The target was a DUF488 domain-containing protein, and its partner was a helical minibinder of 87 residues.

Target sequence: MGKLQVKRIYEAPEETDGSRVLVDQLWPRGIKKEKAELTAWEKAIAPTNELRKAFGHDPEKFPAFAQKYEDELEKSPESGAFLEKIKSFLETGNVTLLYGAKDPEHNNAVVLKEWIEKKSAAQ

Starting binder sequence: SYVEQALEVAAAFTNEGEYEIYLNRALDLFNRASEAGADETPDDFFAELLRRAGDDAHARRFLIRVIRDYFDLYDPDDFEEFMRALQ

Backbone model:
Amino acid sequence: MGKLQVKRIYEAPEETDGSRVLVDQLWPRGIKKEKAELTAWEKAIAPTNELRKAFGHDPEKFPAFAQKYEDELEKSPESGAFLEKIKSFLETGNVTLLYGAKDPEHNNAVVLKEWIEKKSAAQ
Amino acid sequence: SYVEQALEVAAAFTNEGEYEIYLNRALDLFNRASEAGADETPDDFFAELLRRAGDDAHARRFLIRVIRDYFDLYDPDDFEEFMRALQ
């Protein structure tokens, strides 16, 4: 079983990243598709544009954002297949959730990582 | 082309109350262009849109607003850098 990690997409790819999964809804500025070295782009489980705009990367709004994003994940028909894909990738190596936001602690990938870990523990 | 479709979205936007709908359509076209283009960047796509809009004030105003909303999702300072680079 590999490790589930988060990493900003602007940091250089490394072999220890394993499966590289972009979890933003929009393609990141300044990155060509081939340089991203993505295993998958999971935009369907990313926060909606409406939610991301309301958050505006404001640390004070992060608790509300995290709760609303978890609510979106629980309601999404895409979440089950996404969880199975992540579990499959973890069987063969590490999985790195990639995000574009500047704040390494208050972003959607952090919320998503915790959500995946909760779903796995509830097994 | 995705550029041509995005210009059509800009032309169709006439009602301020519908901005979010047209914004999402423009951003979806941007994502689809990114998925299709191995050698293109977001900046190239946006620069071409503004070039094709030319002196059409309505289209330019909408497109600049869309581009600003895109950059605000990641790094608002990057929008000013992008616009400066088009000079």
């Amino acid at each position: 079983m590999g490790k589930l990690q988060v990493k900003r997409i602007y940091e250089a790819p490394e072999e220890t990243d394993g499966s590289r999964v972009l979890v933003d809804q929009l393609w990141p500025r300044g990155i060509k598709k081939e340089k991203a070295e993505l295993t998958a782009w999971e935009k369907a489980i990313a926060p909606t544009n409406e939610l991301r705009k309301a958050f505006g990367h404001d640390p004070e709004k992060f608790p509300a954002f995290a709760q609303k994003y978890e609510d979106e994940l629980e309601k999404s028909p895409e979440s089950g297949a996404f969880l199975e894909k992540i579990k499959s990738f973890l069987e063969t190596g590490n999985v790195t959730l990639l995000y574009g936001a500047k704040d390494p602690e208050h972003n959607n990938a952090v919320v998503l990582k915790e959500w995946i870990e909760k779903k796995s523990a509830a097994q | 082309s995705y550029v041509e479709q995005a210009l059509e979205v800009a032309a169709a936007f006439t009602n301020e109350g519908e901005y979010e709908i047209y914004l999402n359509r423009a951003l979806d076209l941007f994502n689809r262009a990114s998925e299709a283009g191995a050698d293109e960047t977001p900046d190239d796509f946006f620069a071409e849109l503004l070039r094709r809009a030319g002196d059409d004030a309505h289209a330019r105003r909408f497109l600049i607003r869309v581009i600003r909303d895109y950059f605000d999702l990641y790094d608002p300072d990057d929008f000013e850098e992008f616009m400066r680079a088009l000079q």

The site centered on a target loop running from Gln25 to Lys32, which offered the hydrophobic side chains of Leu26 and Trp27, the positive charge of Arg29, and backbone groups available for hydrogen bonding. Nearby helices contributed Lys33, Glu34, Lys43, Asn49, Arg52 and Lys53, and other loops added Trp41, His57 and Lys102.

All structures were predicted, and changes in binding were judged by calculation rather than by experiment. Each variant was made from the best design so far, called the parent, and compared with it.

## Variant 1: Asp43Glu

Replacing Asp43 with glutamate in binder helix 3 was favored by the calculation. The aspartate had rested against target Arg29 and formed a salt bridge with it. Glutamate, one carbon longer, kept both interactions and added a hydrogen bond to the backbone of target Gly30. Binder Thr41 and Ala38 also gained contacts, although binder Asn24 lost a hydrogen bond. The extra reach probably explained the gain, and this variant became the parent.

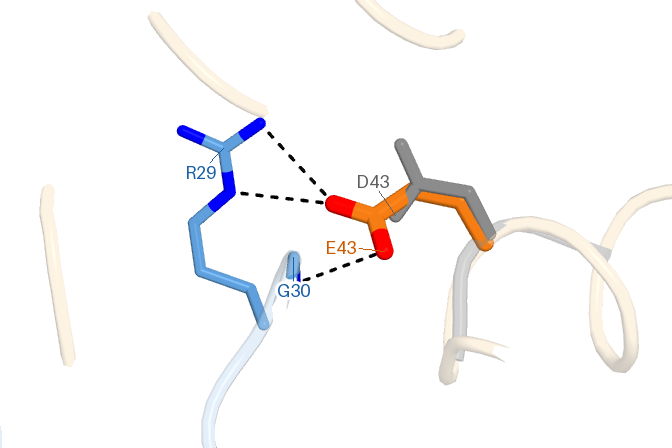
Asp43Glu beside target Arg29 and Gly30, with the old side chain in gray, the new one in orange and target residues in blue. Only one of the repeated predictions is pictured each time, with dashes for its possible hydrogen bonds; the text counts only contacts that most of the models share.

## Variant 2: Glu35Lys

The charge reversal Glu35Lys, in helix 2, had a negative predicted effect. Glutamate had lain against target Trp41 and paired with target Lys43. Lysine did neither, retaining only the hydrogen bond from its backbone to target Lys33. A positive side chain was probably a poor match for a patch already holding two lysines, and the parent was retained.

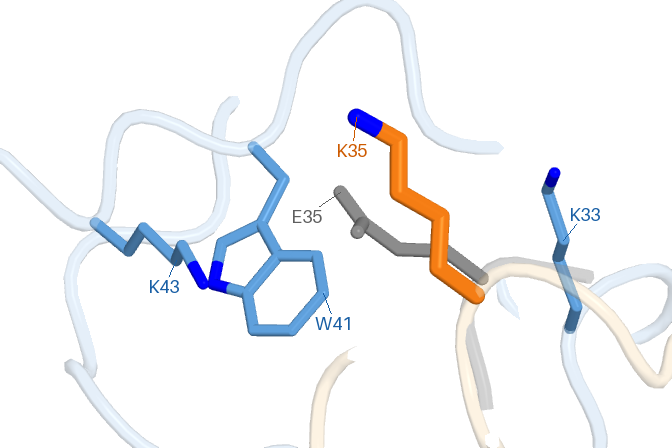
Glu35Lys with target Lys33, Trp41 and Lys43.

## Variant 3: Leu27Ser

With Leu27Ser in helix 2, the design was predicted to bind far worse. The leucine had made a hydrophobic contact with target Leu26, which a small, polar serine would be unlikely to reproduce. The variant could not be placed reliably on the target, so this explanation rested on the parent's structure alone. Leu27 stayed.

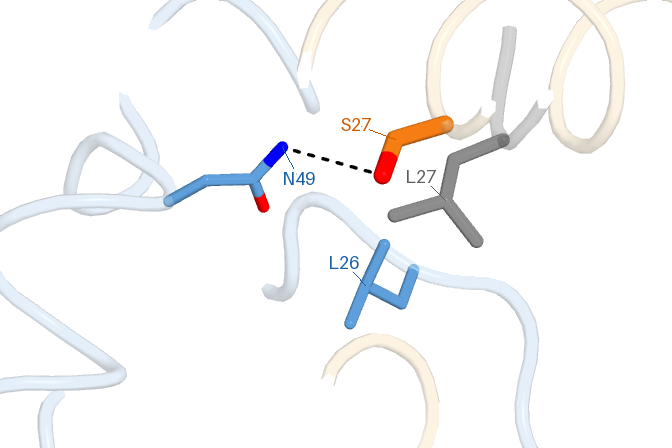
Leu27Ser near target Leu26 and Asn49.

## Variant 4: Phe71Glu

Phe71Glu, in helix 4, was strongly disfavored by the calculation. The phenylalanine had leaned on target Arg29. Although glutamate might seem a natural partner for arginine, it found no lasting contact. The binder shifted, gaining a salt bridge from its Asp72 to target Arg52 but losing others of its contacts, including the bridge from its Glu20 to target Lys53. The ring apparently helped seat the binder, and it was kept.

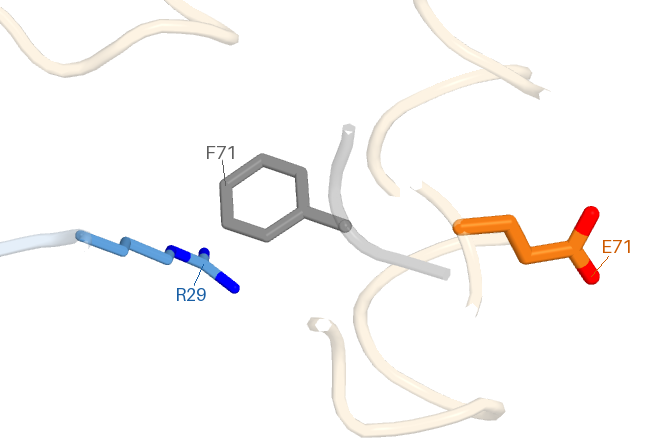
Phe71Glu beside target Arg29.

## Variant 5: Asn31Trp

The Asn31Trp replacement in helix 2 was far inferior by the score. Asparagine had hydrogen-bonded to the backbone of target Gln25 and Trp27 while fitting against Leu26 and Trp41. With tryptophan, no trustworthy arrangement of the complex emerged. The bulky ring presumably could neither fit the space nor supply the amide's bonds, and it was discarded.

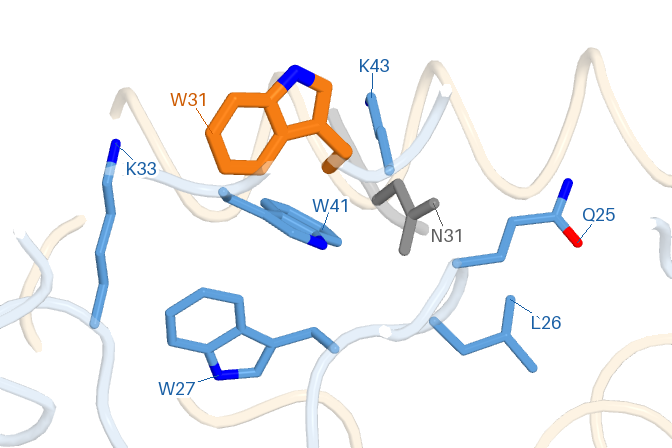
Asn31Trp among target Gln25, Leu26, Trp27, Lys33, Trp41 and Lys43.

## Variant 6: Phe30Met

With Phe30Met in helix 2, the design was predicted to bind far better. In the parent, phenylalanine only grazed target Trp27, whereas methionine settled against target Leu26. The backbone of binder Tyr74 also gained a hydrogen bond to target His57, while binder Ala38 lost its backbone bond to target Glu34. A flexible hydrophobic chain may have followed this surface more closely than a rigid ring could. This variant became the parent.

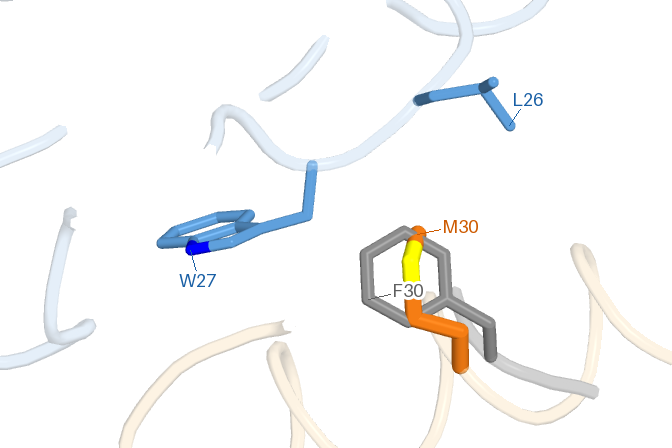
Phe30Met with target Leu26 and Trp27.

## Variant 7: Glu35Tyr and Tyr74Val

Glu35Tyr in helix 2 and Tyr74Val in helix 4 together had a positive predicted effect. Tyr35 gave up the salt bridge to target Lys43 but spread across target Trp27, Lys33 and Trp41, keeping its backbone hydrogen bond. Val74 made a hydrophobic contact with target Leu26, in place of the old tyrosine's hydrogen bonds to Leu26 and His57 and its contact with Gly100.

Elsewhere, binder Pro76 met target His57 and binder Asp77 paired with target Lys102, while binder Asp69 lost its bridge to target Lys53. Added packing plausibly outweighed the lost polar bonds, though neither replacement could be credited alone. Both were carried forward.

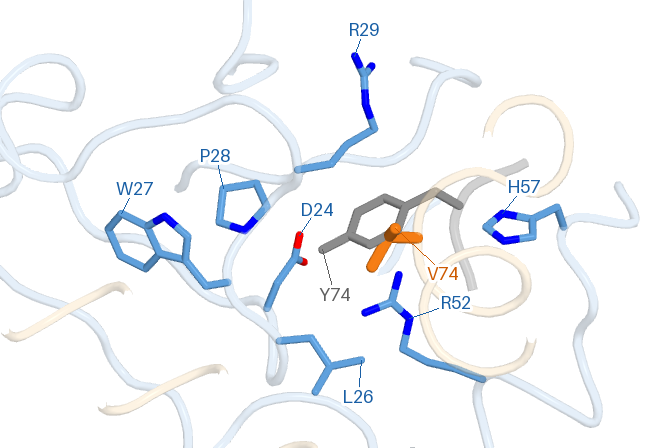
Tyr74Val with surrounding target residues, including Leu26, Arg29, Arg52 and His57.

## Variant 8: Asn31Glu and Tyr35Trp

The helix 2 pair Asn31Glu and Tyr35Trp was strongly disfavored by the calculation. Trp35 reproduced the tyrosine's contacts. Glu31 still touched target Trp41 and gained a salt bridge to target Lys43, but lost the hydrogen bonds to the loop backbone. Both it and binder Met30 parted from target Leu26. Position 31 was therefore the likelier cause, although the effects were not separated. Neither replacement was kept.

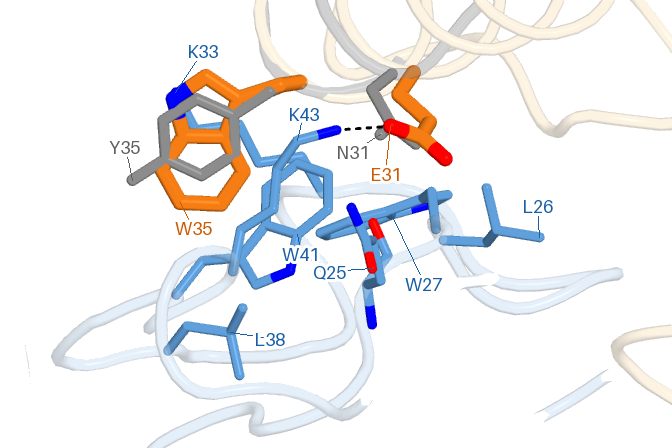
Asn31Glu and Tyr35Trp with target residues including Gln25, Leu26, Trp27, Trp41 and Lys43.

## Variant 9: Leu27Glu

Leu27Glu had a large negative predicted effect. Glutamate exchanged the leucine's contact with target Leu26 for a hydrogen bond to target Asn49, and sat near the like charge of target Glu50. Binder Asn31 also lost its hold on target Gln25 and Leu26. Together with the serine result, this suggested that position 27 needed hydrophobic bulk, and the leucine remained.

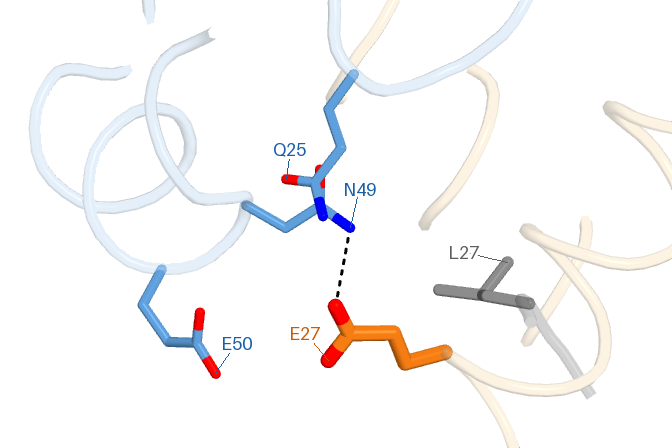
Leu27Glu near target Gln25, Asn49 and Glu50, with the parent overlaid on the new pose.

## Variant 10: Asp39Glu

Asp39Glu, in the loop after helix 2, was about level with the parent by the score. Aspartate had sat near the negative charge of target Glu34, while glutamate made no consistent contact. Any relief of repulsion may have been small, or offset by the loss of the bridge between binder Asp77 and target Lys102. The parent was unchanged.

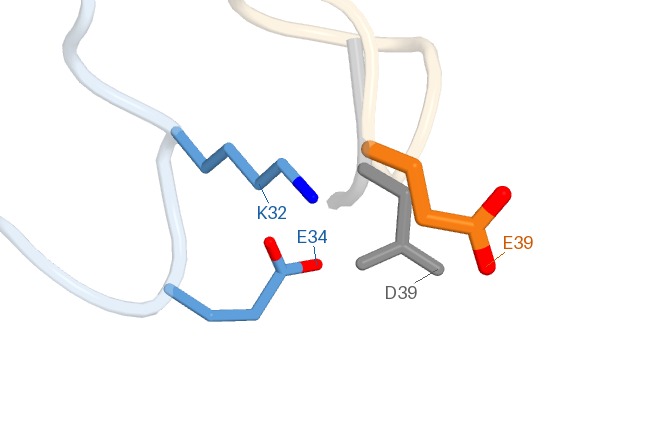
Asp39Glu with target Lys32 and Glu34.

## Variant 11: Ser34Asn and Glu43Phe

A variant combining Ser34Asn in helix 2 with Glu43Phe in helix 3 was predicted to bind far worse. Asn34 touched target Trp27 as serine had. Phe43, however, found no stable partner, forfeiting the glutamate's interactions with target Arg29 and Gly30. Binder Met30, Tyr35 and Thr41 lost contacts too. Removing the acid seemed the main cost, but a contribution from Asn34 could not be excluded. Both replacements were dropped.

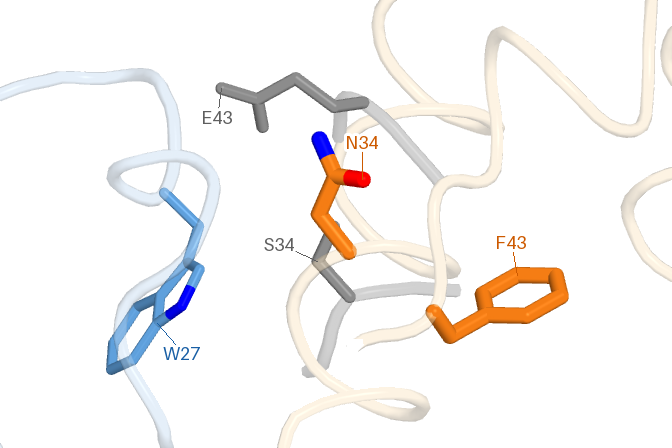
Ser34Asn and Glu43Phe with target Trp27, the parent being superimposed on the new pose.

## Variant 12: Pro42Ala and Glu43Asp

The helix 3 replacements Pro42Ala and Glu43Asp were together inferior by the score. Proline had nestled against target Trp27, Pro28 and Arg29, and alanine held none of these contacts. Asp43 kept the salt bridge to Arg29 but lost the packing against it and the bond to Gly30. This agreed with the earlier preference for glutamate, while leaving the alanine's share uncertain. The parent stood.

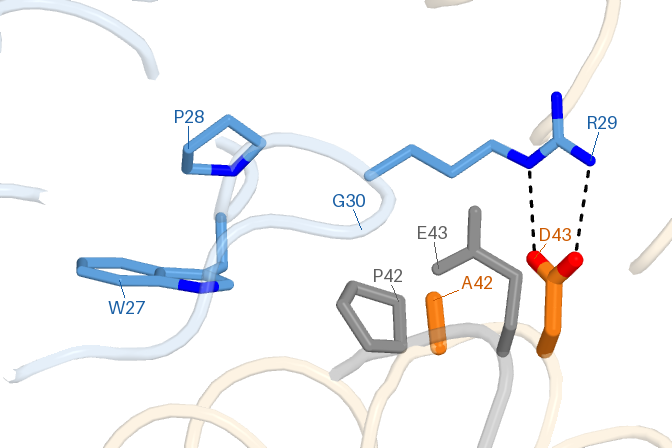
Pro42Ala and Glu43Asp along target Trp27, Pro28, Arg29 and Gly30.

## Variant 13: Val74Glu

Val74Glu, in helix 4, was disfavored by the calculation. Valine had rested on target Leu26, whereas glutamate did not settle against the target. Binder Met30 and Leu73 also lost touch with Leu26, suggesting that the charge loosened the surrounding hydrophobic cluster. Valine was retained.

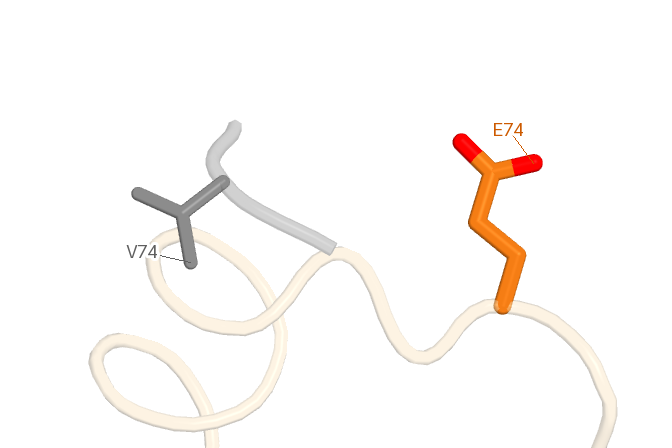
Val74Glu with the parent overlaid on the new pose and no target residue near enough to be drawn.

## Variant 14: Ala38Leu

Ala38Leu, in the loop after helix 2, had an essentially neutral predicted effect. Alanine had sat against target Glu34, which the larger leucine merely brushed, while binder Asp39 gained a salt bridge to target Lys32. The added bulk apparently found little to cover, and it was not adopted.

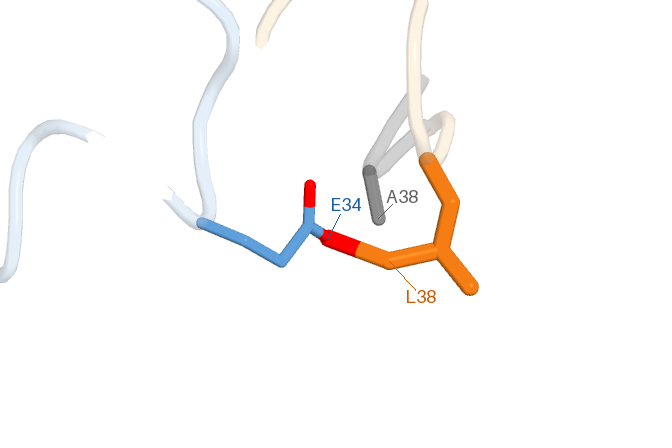
Ala38Leu beside target Glu34.

## Variant 15: Asn31Met

With Asn31Met, the design was predicted to bind far worse. Methionine lay against target Leu26, Trp27 and Trp41 but lacked the asparagine's hydrogen bonds to the target backbone. Binder Met30 and Asp72 also lost contacts. Every variant that replaced Asn31 had fallen sharply, which suggested that neither packing nor charge could substitute for its small amide. Asn31 stayed.

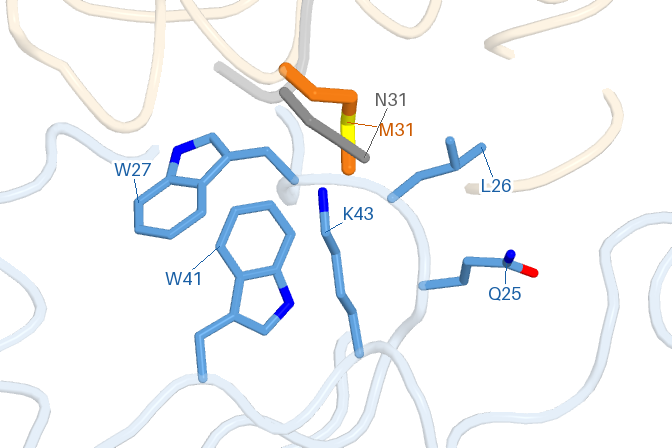
Asn31Met among target Gln25, Leu26, Trp27, Trp41 and Lys43.

## Variant 16: Glu20Tyr

Glu20Tyr, in helix 2, was neither favored nor disfavored by the calculation. A salt bridge to target Lys53 gave way to a glancing contact with the same residue. That bridge probably contributed little, as is common for charge pairs exposed to water. The parent was kept.

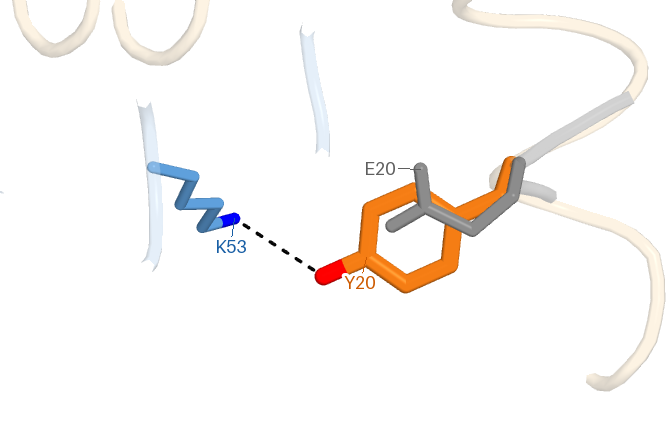
Glu20Tyr beside target Lys53.

## The resulting design and the target's preferences

The best design overall was variant 7, carrying Phe30Met, Glu35Tyr, Asp43Glu and Tyr74Val. It was predicted to bind far better than the starting design, and its interface was modelled with confidence.

Final binder sequence: SYVEQALEVAAAFTNEGEYEIYLNRALDLMNRASYAGADETPEDFFAELLRRAGDDAHARRFLIRVIRDYFDLVDPDDFEEFMRALQ

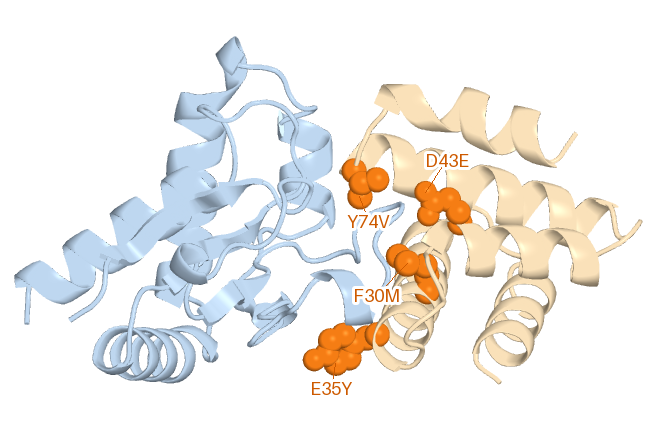
The whole final complex, with the target in pale blue, the binder in pale orange and the side chains that differ from the start as orange spheres.

The predictions favored a binder that gripped the target's central loop with both packing and backbone hydrogen bonds. Target Leu26 was best served by hydrophobic side chains at binder positions 27, 30 and 74, with methionine preferred to phenylalanine at 30. The loop backbone called for asparagine at binder position 31 and glutamate at 43, the latter long enough to engage both target Arg29 and Gly30. Aromatic Phe71 on the binder also suited Arg29. Binder Pro42 and Tyr35 covered the area around target Trp27, although support for them came from paired replacements. Binder Tyr70 and Leu73 made broad contacts but were never varied.

The calculation disfavored polar or charged residues at position 27, glutamate at 71 or 74, lysine at 35, and every tested departure from Asn31. The replacements at 20, 38 and 39 made little difference. Overall, the predictions favored preserving a close fit to the loop over adding salt bridges around it.